The target is a type II toxin-antitoxin system PemK/MazF family toxin from Alphaproteobacteria.

Target sequence: MALRFHPKRGAVLVCNFDTGFEVPEMVKRRPVIVVSPRHRTRHGLCTVVPLSTTPPAQVCDYHCTVKLDLPAPWRAPEMWVKADMVATVGFHRLDLIATKRGKDGKRRYLNIRMDDEQLANVQRAMLHGLGLSHLTEDD

Starting minibinder sequence: SGEVTEEDVVAMGAEIRKLANKYLGKGKYAKLVDEIYEIIDDGLRKVFLTADPKEKLKMAKKVKAIFDKLLAKVKAKIAKVQQ

In silico complex, binder last:
């Protein structure tokens, strides 16, 4: 079901990359991290980076990891953040992550959000992916 | 009315957004439109993340009441702007 509200920055959602995306772009339905806040005059869009259970072939400074408790098929000890694969997507591509139905037959939705440290790590990786490594040097 | 559903709240939010964009969507009122959107998004988020169906209907009723007040305020602002 398409998202009907602007998610909080750092929210973990499912993004449908099936239509309009082709290899080597990200494809398939995948978990993503929302990395943009609401902007004053921008509606129905947010910017995301994808998560993967598969390590990259070569780990680069635009990659990082995060530990998340996601349901199958995305259950893994660590999730890889591919922060170079930034995409601005419409809410029609986004869904809440659903869990298994409970004993009552009702589906539950996860409300997972990056903490400040996790989001900062993702942001640093994004800057590297954008060729803005100089902005990661606070010292 | 009796039972307020999540689709009733979605439809009302869409109506408020449509009115706000049509009559207040100029650059002068952009901040106000963003605030209206935030109120709508907060309400919808509360409804959609409420998992239990009975509690979701109660949440939808609460959020509809918030949107009723918001709609009235938006209409009043539009009338004032059109003077």
């Amino acid at each position: 079901m398409a998202l009907r509200f602007h998610p909080k920055r750092g929210a973990v959602l499912v993004c449908n990359f099936d239509t309009g995306f082709e290899v080597p772009e990200m494809v398939k339905r995948r978990p993503v991290i929302v990395v943009s806040p609401r902007h004053r005059t921008r509606h129905g869009l947010c910017t995301v980076v994808p998560l993967s259970t598969t390590p990259p072939a070569q780990v680069c400074d635009y990659h990082c990891t995060v530990k998340l408790d996601l349901p199958a098929p995305w259950r893994a000890p660590e999730m890889w953040v591919k922060a170079d694969m930034v995409a601005t997507v419409g809410f029609h591509r986004l869904d809440l992550i659903a869990t298994k139905r409970g004993k009552d037959g009702k589906r539950r939705y996860l409300n997972i959000r990056m903490d400040d440290e996790q989001l900062a790590n993702v942001q640093r990786a994004m800057l590297h992916g954008l060729g803005l490594s100089h902005l990661t040097e606070d010292d | 009315s009796g039972e307020v559903t999540e689709e009733d709240v979605v439809a009302m939010g869409a109506e408020i957004r449509k009115l706000a964009n049509k009559y207040l969507g100029k650059g002068k009122y952009a901040k106000l439109v963003d605030e209206i959107y935030e109120i709508i998004d907060d309400g919808l988020r509360k409804v959609f993340l409420t998992a239990d169906p009975k509690e979701k209907l109660k949440m939808a009723k609460k959020v509809k009441a918030i949107f009723d007040k918001l709609l009235a305020k938006v209409k009043a602002k539009i009338a004032k702007v059109q003077q």

All structures and binding effects described here are computed predictions, not measurements.

## Mutant 1: R45Q

R45, in binder helix 2, packs against target F5 and K8 and hydrogen-bonds to the H6 backbone. On a first pass, R45Q is predicted to help binding, and the mutant becomes the parent, the best design so far. Q45 keeps only the F5 contact, and binder E38 loses its salt bridge to target R38. Removing a positive charge from beside K8 probably outweighs these losses.

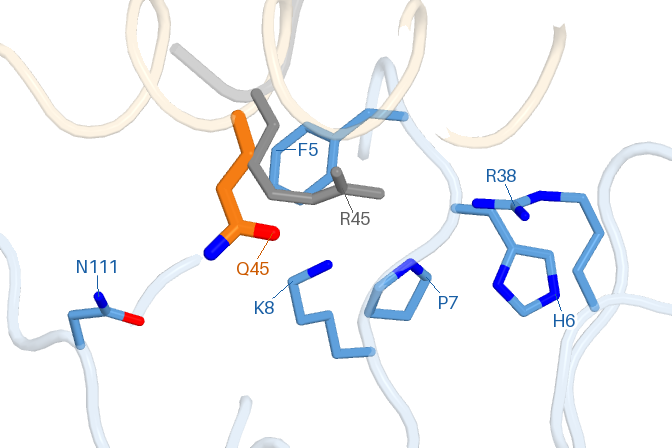
R45Q near target F5, H6 and K8, with the old side chain gray, the new one orange and target residues blue. These views use one predicted model apiece and draw its polar contacts as dashes; a bond that most other predictions lack is treated as absent in the text.

## Mutant 2: E7Y+K31Y+L44R

Binder E7, in helix 1, forms a salt bridge with target R4. In helix 2, K31 has no steady partner and L44 rests against target F5. Should these replacements be made, recognition is expected to deteriorate sharply, so the parent stays. No reliable bound structure emerges. Losing the bridge and putting a charge beside F5 are both plausible causes.

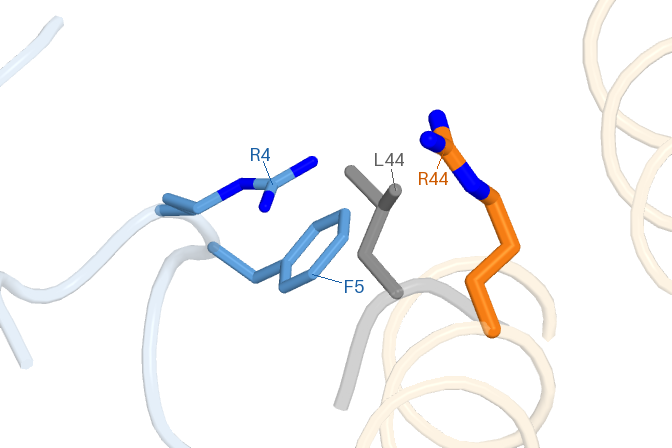
L44R with target R4 and F5.

## Mutant 3: E7D+A30L

Binder E7 pairs with target R4, while A30, in helix 2, makes a backbone hydrogen bond to target R40. E7D+A30L strengthens predicted binding and is carried forward. D7 preserves the salt bridge with a shorter side chain, and L30 lies against R40. Either the less flexible acid or the added packing could account for the gain.

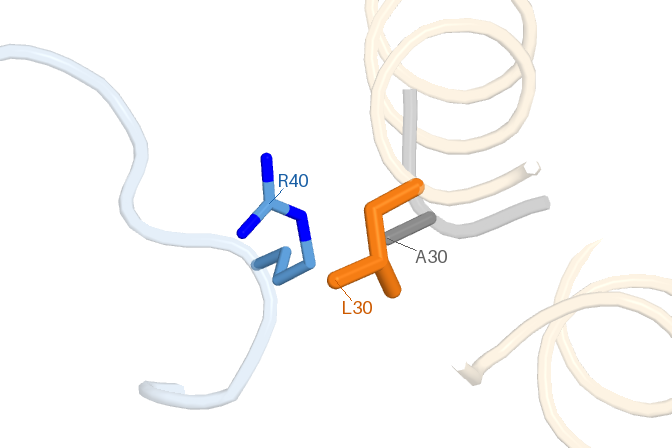
A30L with target R40.

## Mutant 4: T50V

T50, in the binder loop after helix 2, makes no persistent target contact. Against the parent, T50V is computed to bind more strongly, and it is kept. V50 only grazes target Y109, so the contacts do little to explain the result.

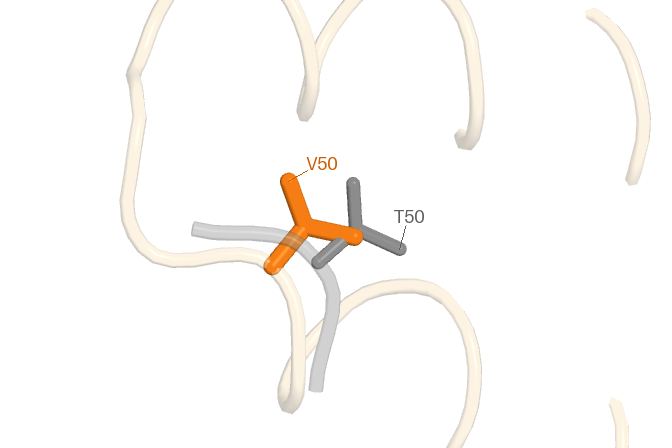
T50V, with no target residue near enough to draw.

## Mutant 5: Y37E+D41T+L49D

Along binder helix 2, Y37 contacts target R38, and L49 contacts target L96 and N111. Binder D41 packs against target H6 and R38, hydrogen-bonding to the backbone of the first and forming a salt bridge with the second. This set is predicted to underperform the parent by a wide margin and is dropped. Its placement on the target is uncertain. Lost packing, a lost salt bridge and an acid beside nonpolar L96 may all contribute.

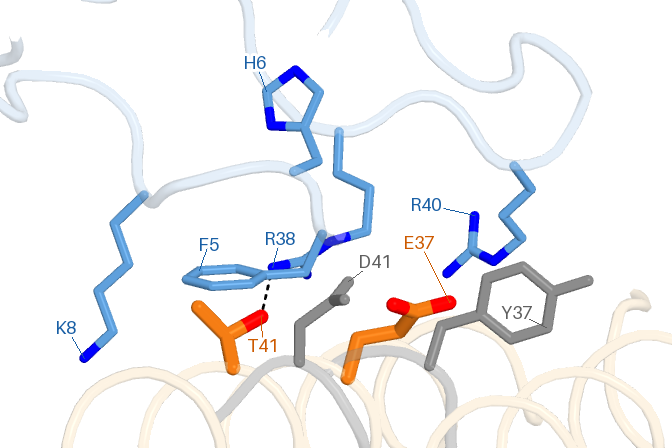
D41T and Y37E near target H6, R38 and R40.

## Mutant 6: D7E+L30A+A51G

Binder D7 pairs with target R4, L30 rests on target R40, and loop residue A51 sits against target Y109. In this binder, D7E+L30A+A51G does not appreciably alter predicted binding, and the parent is retained. E7 keeps its bridge, but binder E6 loses one to R4, and A30 and G51 make only glancing contacts. Binder G25, V33 and Y37 now engage R40, which may compensate. The benefit of D7 with L30 could therefore depend on context.

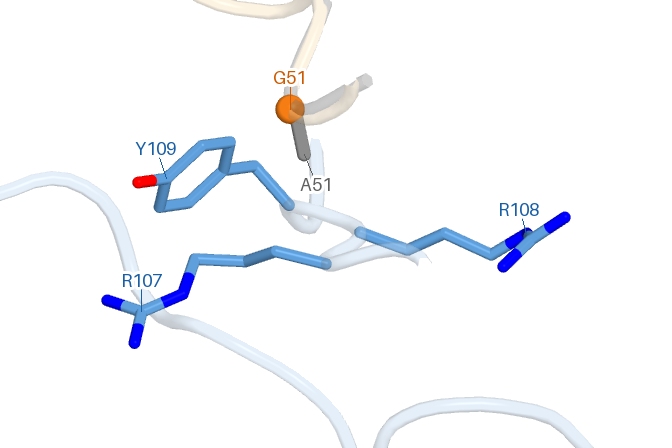
A51G with target R107, R108 and Y109.

## Mutant 7: V50F

Binder loop residue V50 lightly touches target Y109. In the prediction, V50F appears to hurt binding, so valine stays. The ring makes no more contact with Y109, and binder E6 loses its bridge to target R4. The loop may accommodate the extra bulk poorly, although the local contacts give no clear explanation.

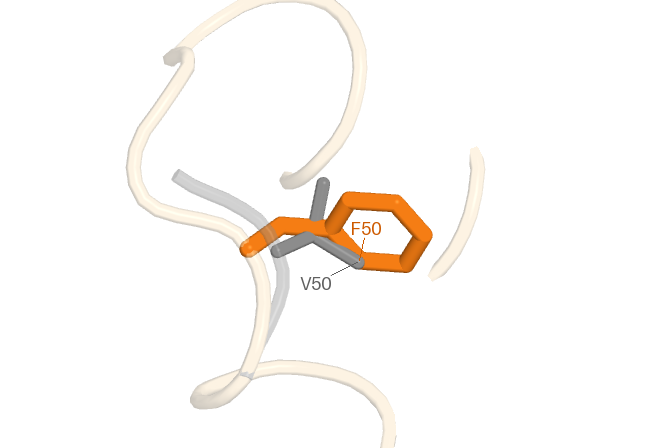
V50F, with no target residue close enough to show.

## Mutant 8: V10Y

V10, in binder helix 1, packs against target R4. Should V10Y be made, predicted recognition deteriorates greatly, and the replacement is not kept. Y10 still contacts R4, but binder E6 and F48 lose it, with F48 picking up target M1. Binder V33 and Y37 gain contact with target R40. The bulky tyrosine probably crowds the other partners of R4.

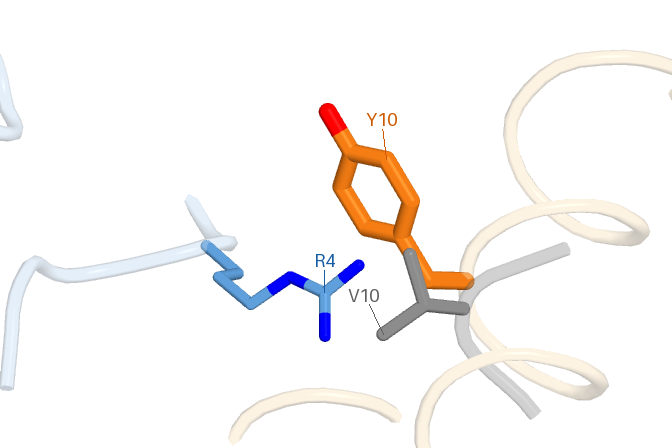
V10Y with target R4.

## Mutant 9: F48S

F48, near the end of binder helix 2, lies against target R4 and F5. F48S greatly weakens modelled binding and is discarded. No dependable binding geometry is obtained. Serine is probably too short to reach the surface that the ring covers.

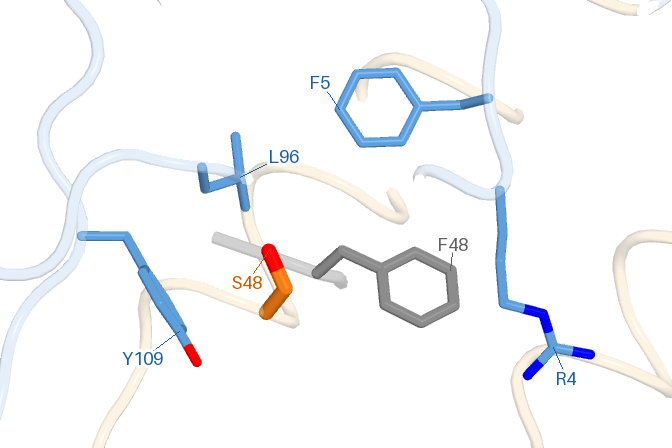
F48S laid onto the parent's pose, with target R4, F5, L96 and Y109.

## Mutant 10: L49T+A51Q

Binder L49 contacts target L96 and N111, and binder A51 contacts target Y109. Compared with the parent, L49T+A51Q is far weaker in predicted binding and is set aside. T49 retains L96 but not N111, Q51 still meets Y109, and binder E6 loses its bridge to target R4. Reduced nonpolar packing at 49 is a plausible cause, but an effect of the longer side chain at 51 cannot be excluded.

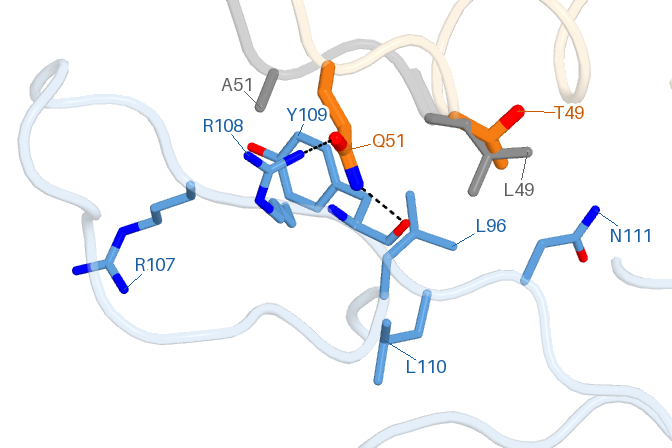
L49T and A51Q near target L96, Y109 and N111.

## Mutant 11: Q45D

In the current parent, Q45 rests on target F5 and hydrogen-bonds to target N111. In computed standing, Q45D falls far below the parent, which is retained. The mutant cannot be placed with confidence. Although an acid might seem to suit target K8, aspartate is shorter than glutamine, lacks its hydrogen-bond donor and is less favorable in helices. This position apparently needs more than charge complementarity.

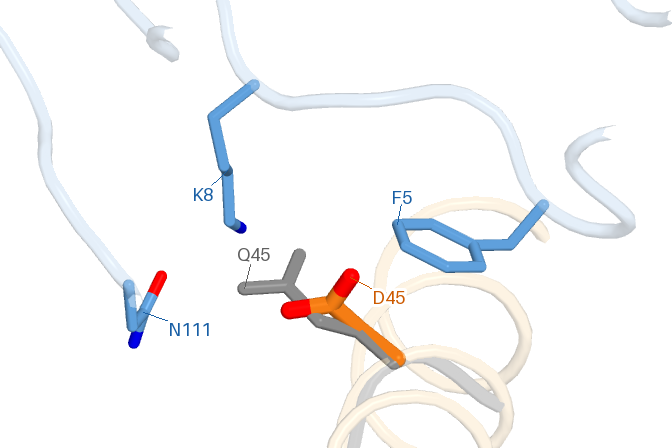
Q45D laid onto the parent's pose, with target F5, K8 and N111.

## Mutant 12: D34A+D52Y

D34, in binder helix 2, forms a salt bridge with target R40, while binder loop residue D52 brushes target K106. In this binder, D34A+D52Y sharply reduces predicted binding, and neither replacement is kept. The bound arrangement is unresolved. Both remove an acid facing a basic target residue, which likely costs attraction, but their effects cannot be separated.

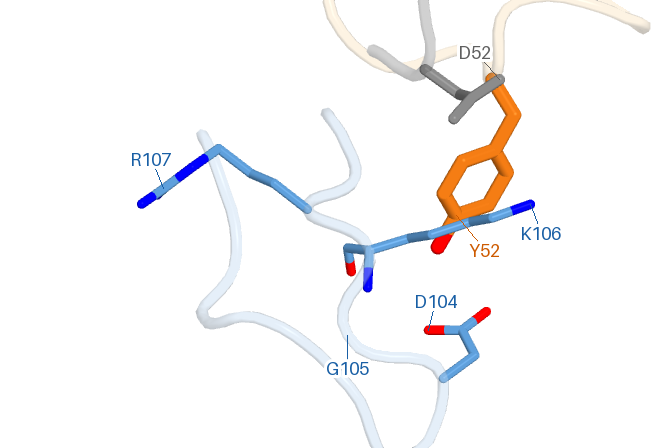
D52Y laid onto the parent's pose, with target D104, G105, K106 and R107.

## Mutant 13: V33A+Y37W+F48Q

In binder helix 2, V33 has no steady partner, Y37 contacts target R38, and F48 contacts target R4 and F5. By computation, V33A+Y37W+F48Q seems to help binding, and it becomes the parent.

Q48 hydrogen-bonds to the backbone of target A2 and R4 and packs against L3, R4, F5 and L96. Binder A33 meets target R40, and W37 spans R38 and R40. Binder N21 and G25 gain hydrogen bonds to R40, while L30 loses its packing there. Binder E6 also loses its bridge to R4, and D41 its packing against R38. Unlike serine, glutamine may be long enough to fill the site at 48 while bonding to the target backbone, but no single replacement can be credited.

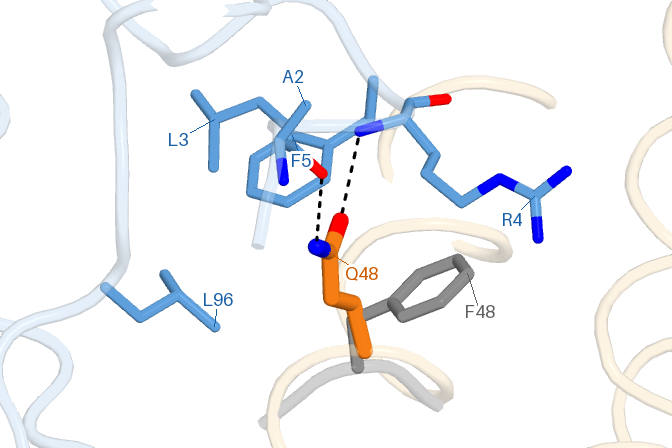
F48Q with target A2, L3, R4, F5 and L96.

## Mutant 14: Q48H

Binder Q48 bonds to the backbone of target A2 and R4 amid largely nonpolar contacts. With Q48H, recognition is expected to deteriorate, so glutamine stays. H48 keeps target L3, F5 and L96 and hydrogen-bonds to target D95, but both backbone bonds disappear. Added contacts from binder E6, L44 and L49 do not make up the difference, suggesting that those backbone bonds matter.

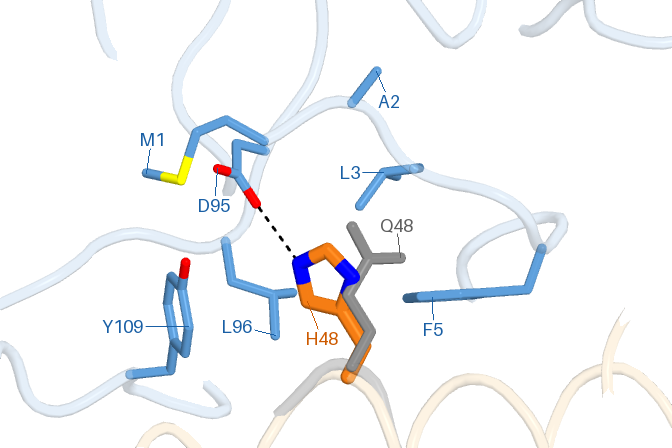
Q48H near target A2, L3, F5, D95 and L96.

## Mutant 15: W37F

Binder W37 lies against target R38 and R40. W37F leaves predicted binding essentially unchanged, and the parent keeps tryptophan. F37 contacts the same arginines, suggesting that a flat aromatic face matters more here than ring size.

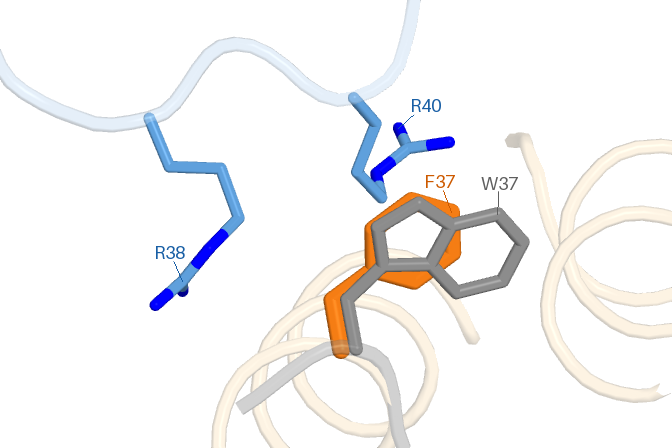
W37F with target R38 and R40.

## Mutant 16: L30K

Binder L30 now makes only marginal contact with target R40. Against the parent, L30K gives stronger predicted binding and is adopted. K30 also just grazes R40, so its own contacts do not explain the gain. Binder R17 and W37 newly engage target H43, with W37 leaving R38. Binder D41 trades its salt bridge with R38 for packing, and E38 loses a bridge to target K8. A small resettling of the interface may be responsible.

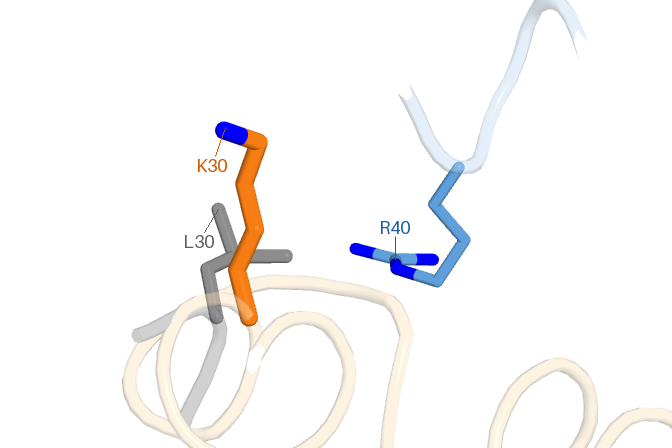
L30K with target R40.

## Final design and target preferences

Mutant 16 is the best design overall. It carries E7D+A30K+V33A+Y37W+R45Q+F48Q+T50V, has a confidently modelled interface and is predicted to bind far better than the start.

Final sequence: SGEVTEDDVVAMGAEIRKLANKYLGKGKYKKLADEIWEIIDDGLQKVQLVADPKEKLKMAKKVKAIFDKLLAKVKAKIAKVQQ

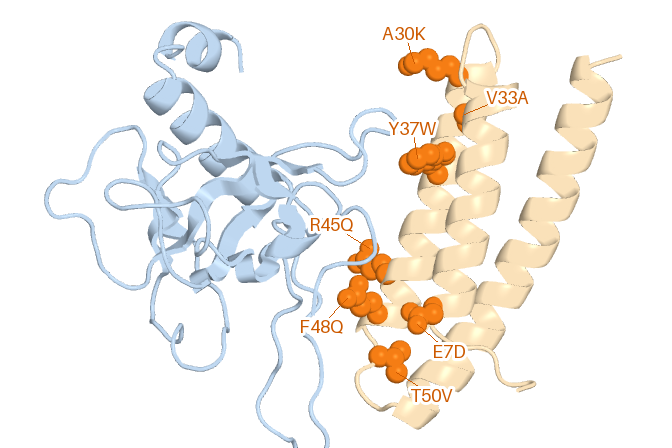
The final complex, with the target pale blue, the binder pale orange and side chains that differ from the start as orange spheres.

The target presents loops rich in basic residues, and the predictions favor a binder that combines well-placed acids with close packing. In the final model, binder D7 pairs with target R4, D34 with R40, E38 with R38, and D42 with K8 and R38, while binder D41 bonds to the target H6 backbone. An aromatic residue at binder position 37, either tryptophan or phenylalanine, suits target R40, which is also held by binder N21, G25 and A33. Binder R17 and W37 engage target H43.

Around target F5, the predictions favor long, neutral amides at binder positions 45 and 48, able both to pack and to hydrogen-bond. They also favor modest nonpolar side chains nearby: binder V10 against target R4, L49 against target L96 and N111, A51 against target Y109, and valine at 50.

The predictions disfavor large rings at binder positions 10 and 50, arginine or aspartate at 45, and serine or histidine at 48. Removing the acids at 7, 34, 41 or 52, or placing charges at 37, 44 or 49, also appears unfavorable, although these replacements are assessed only in combinations.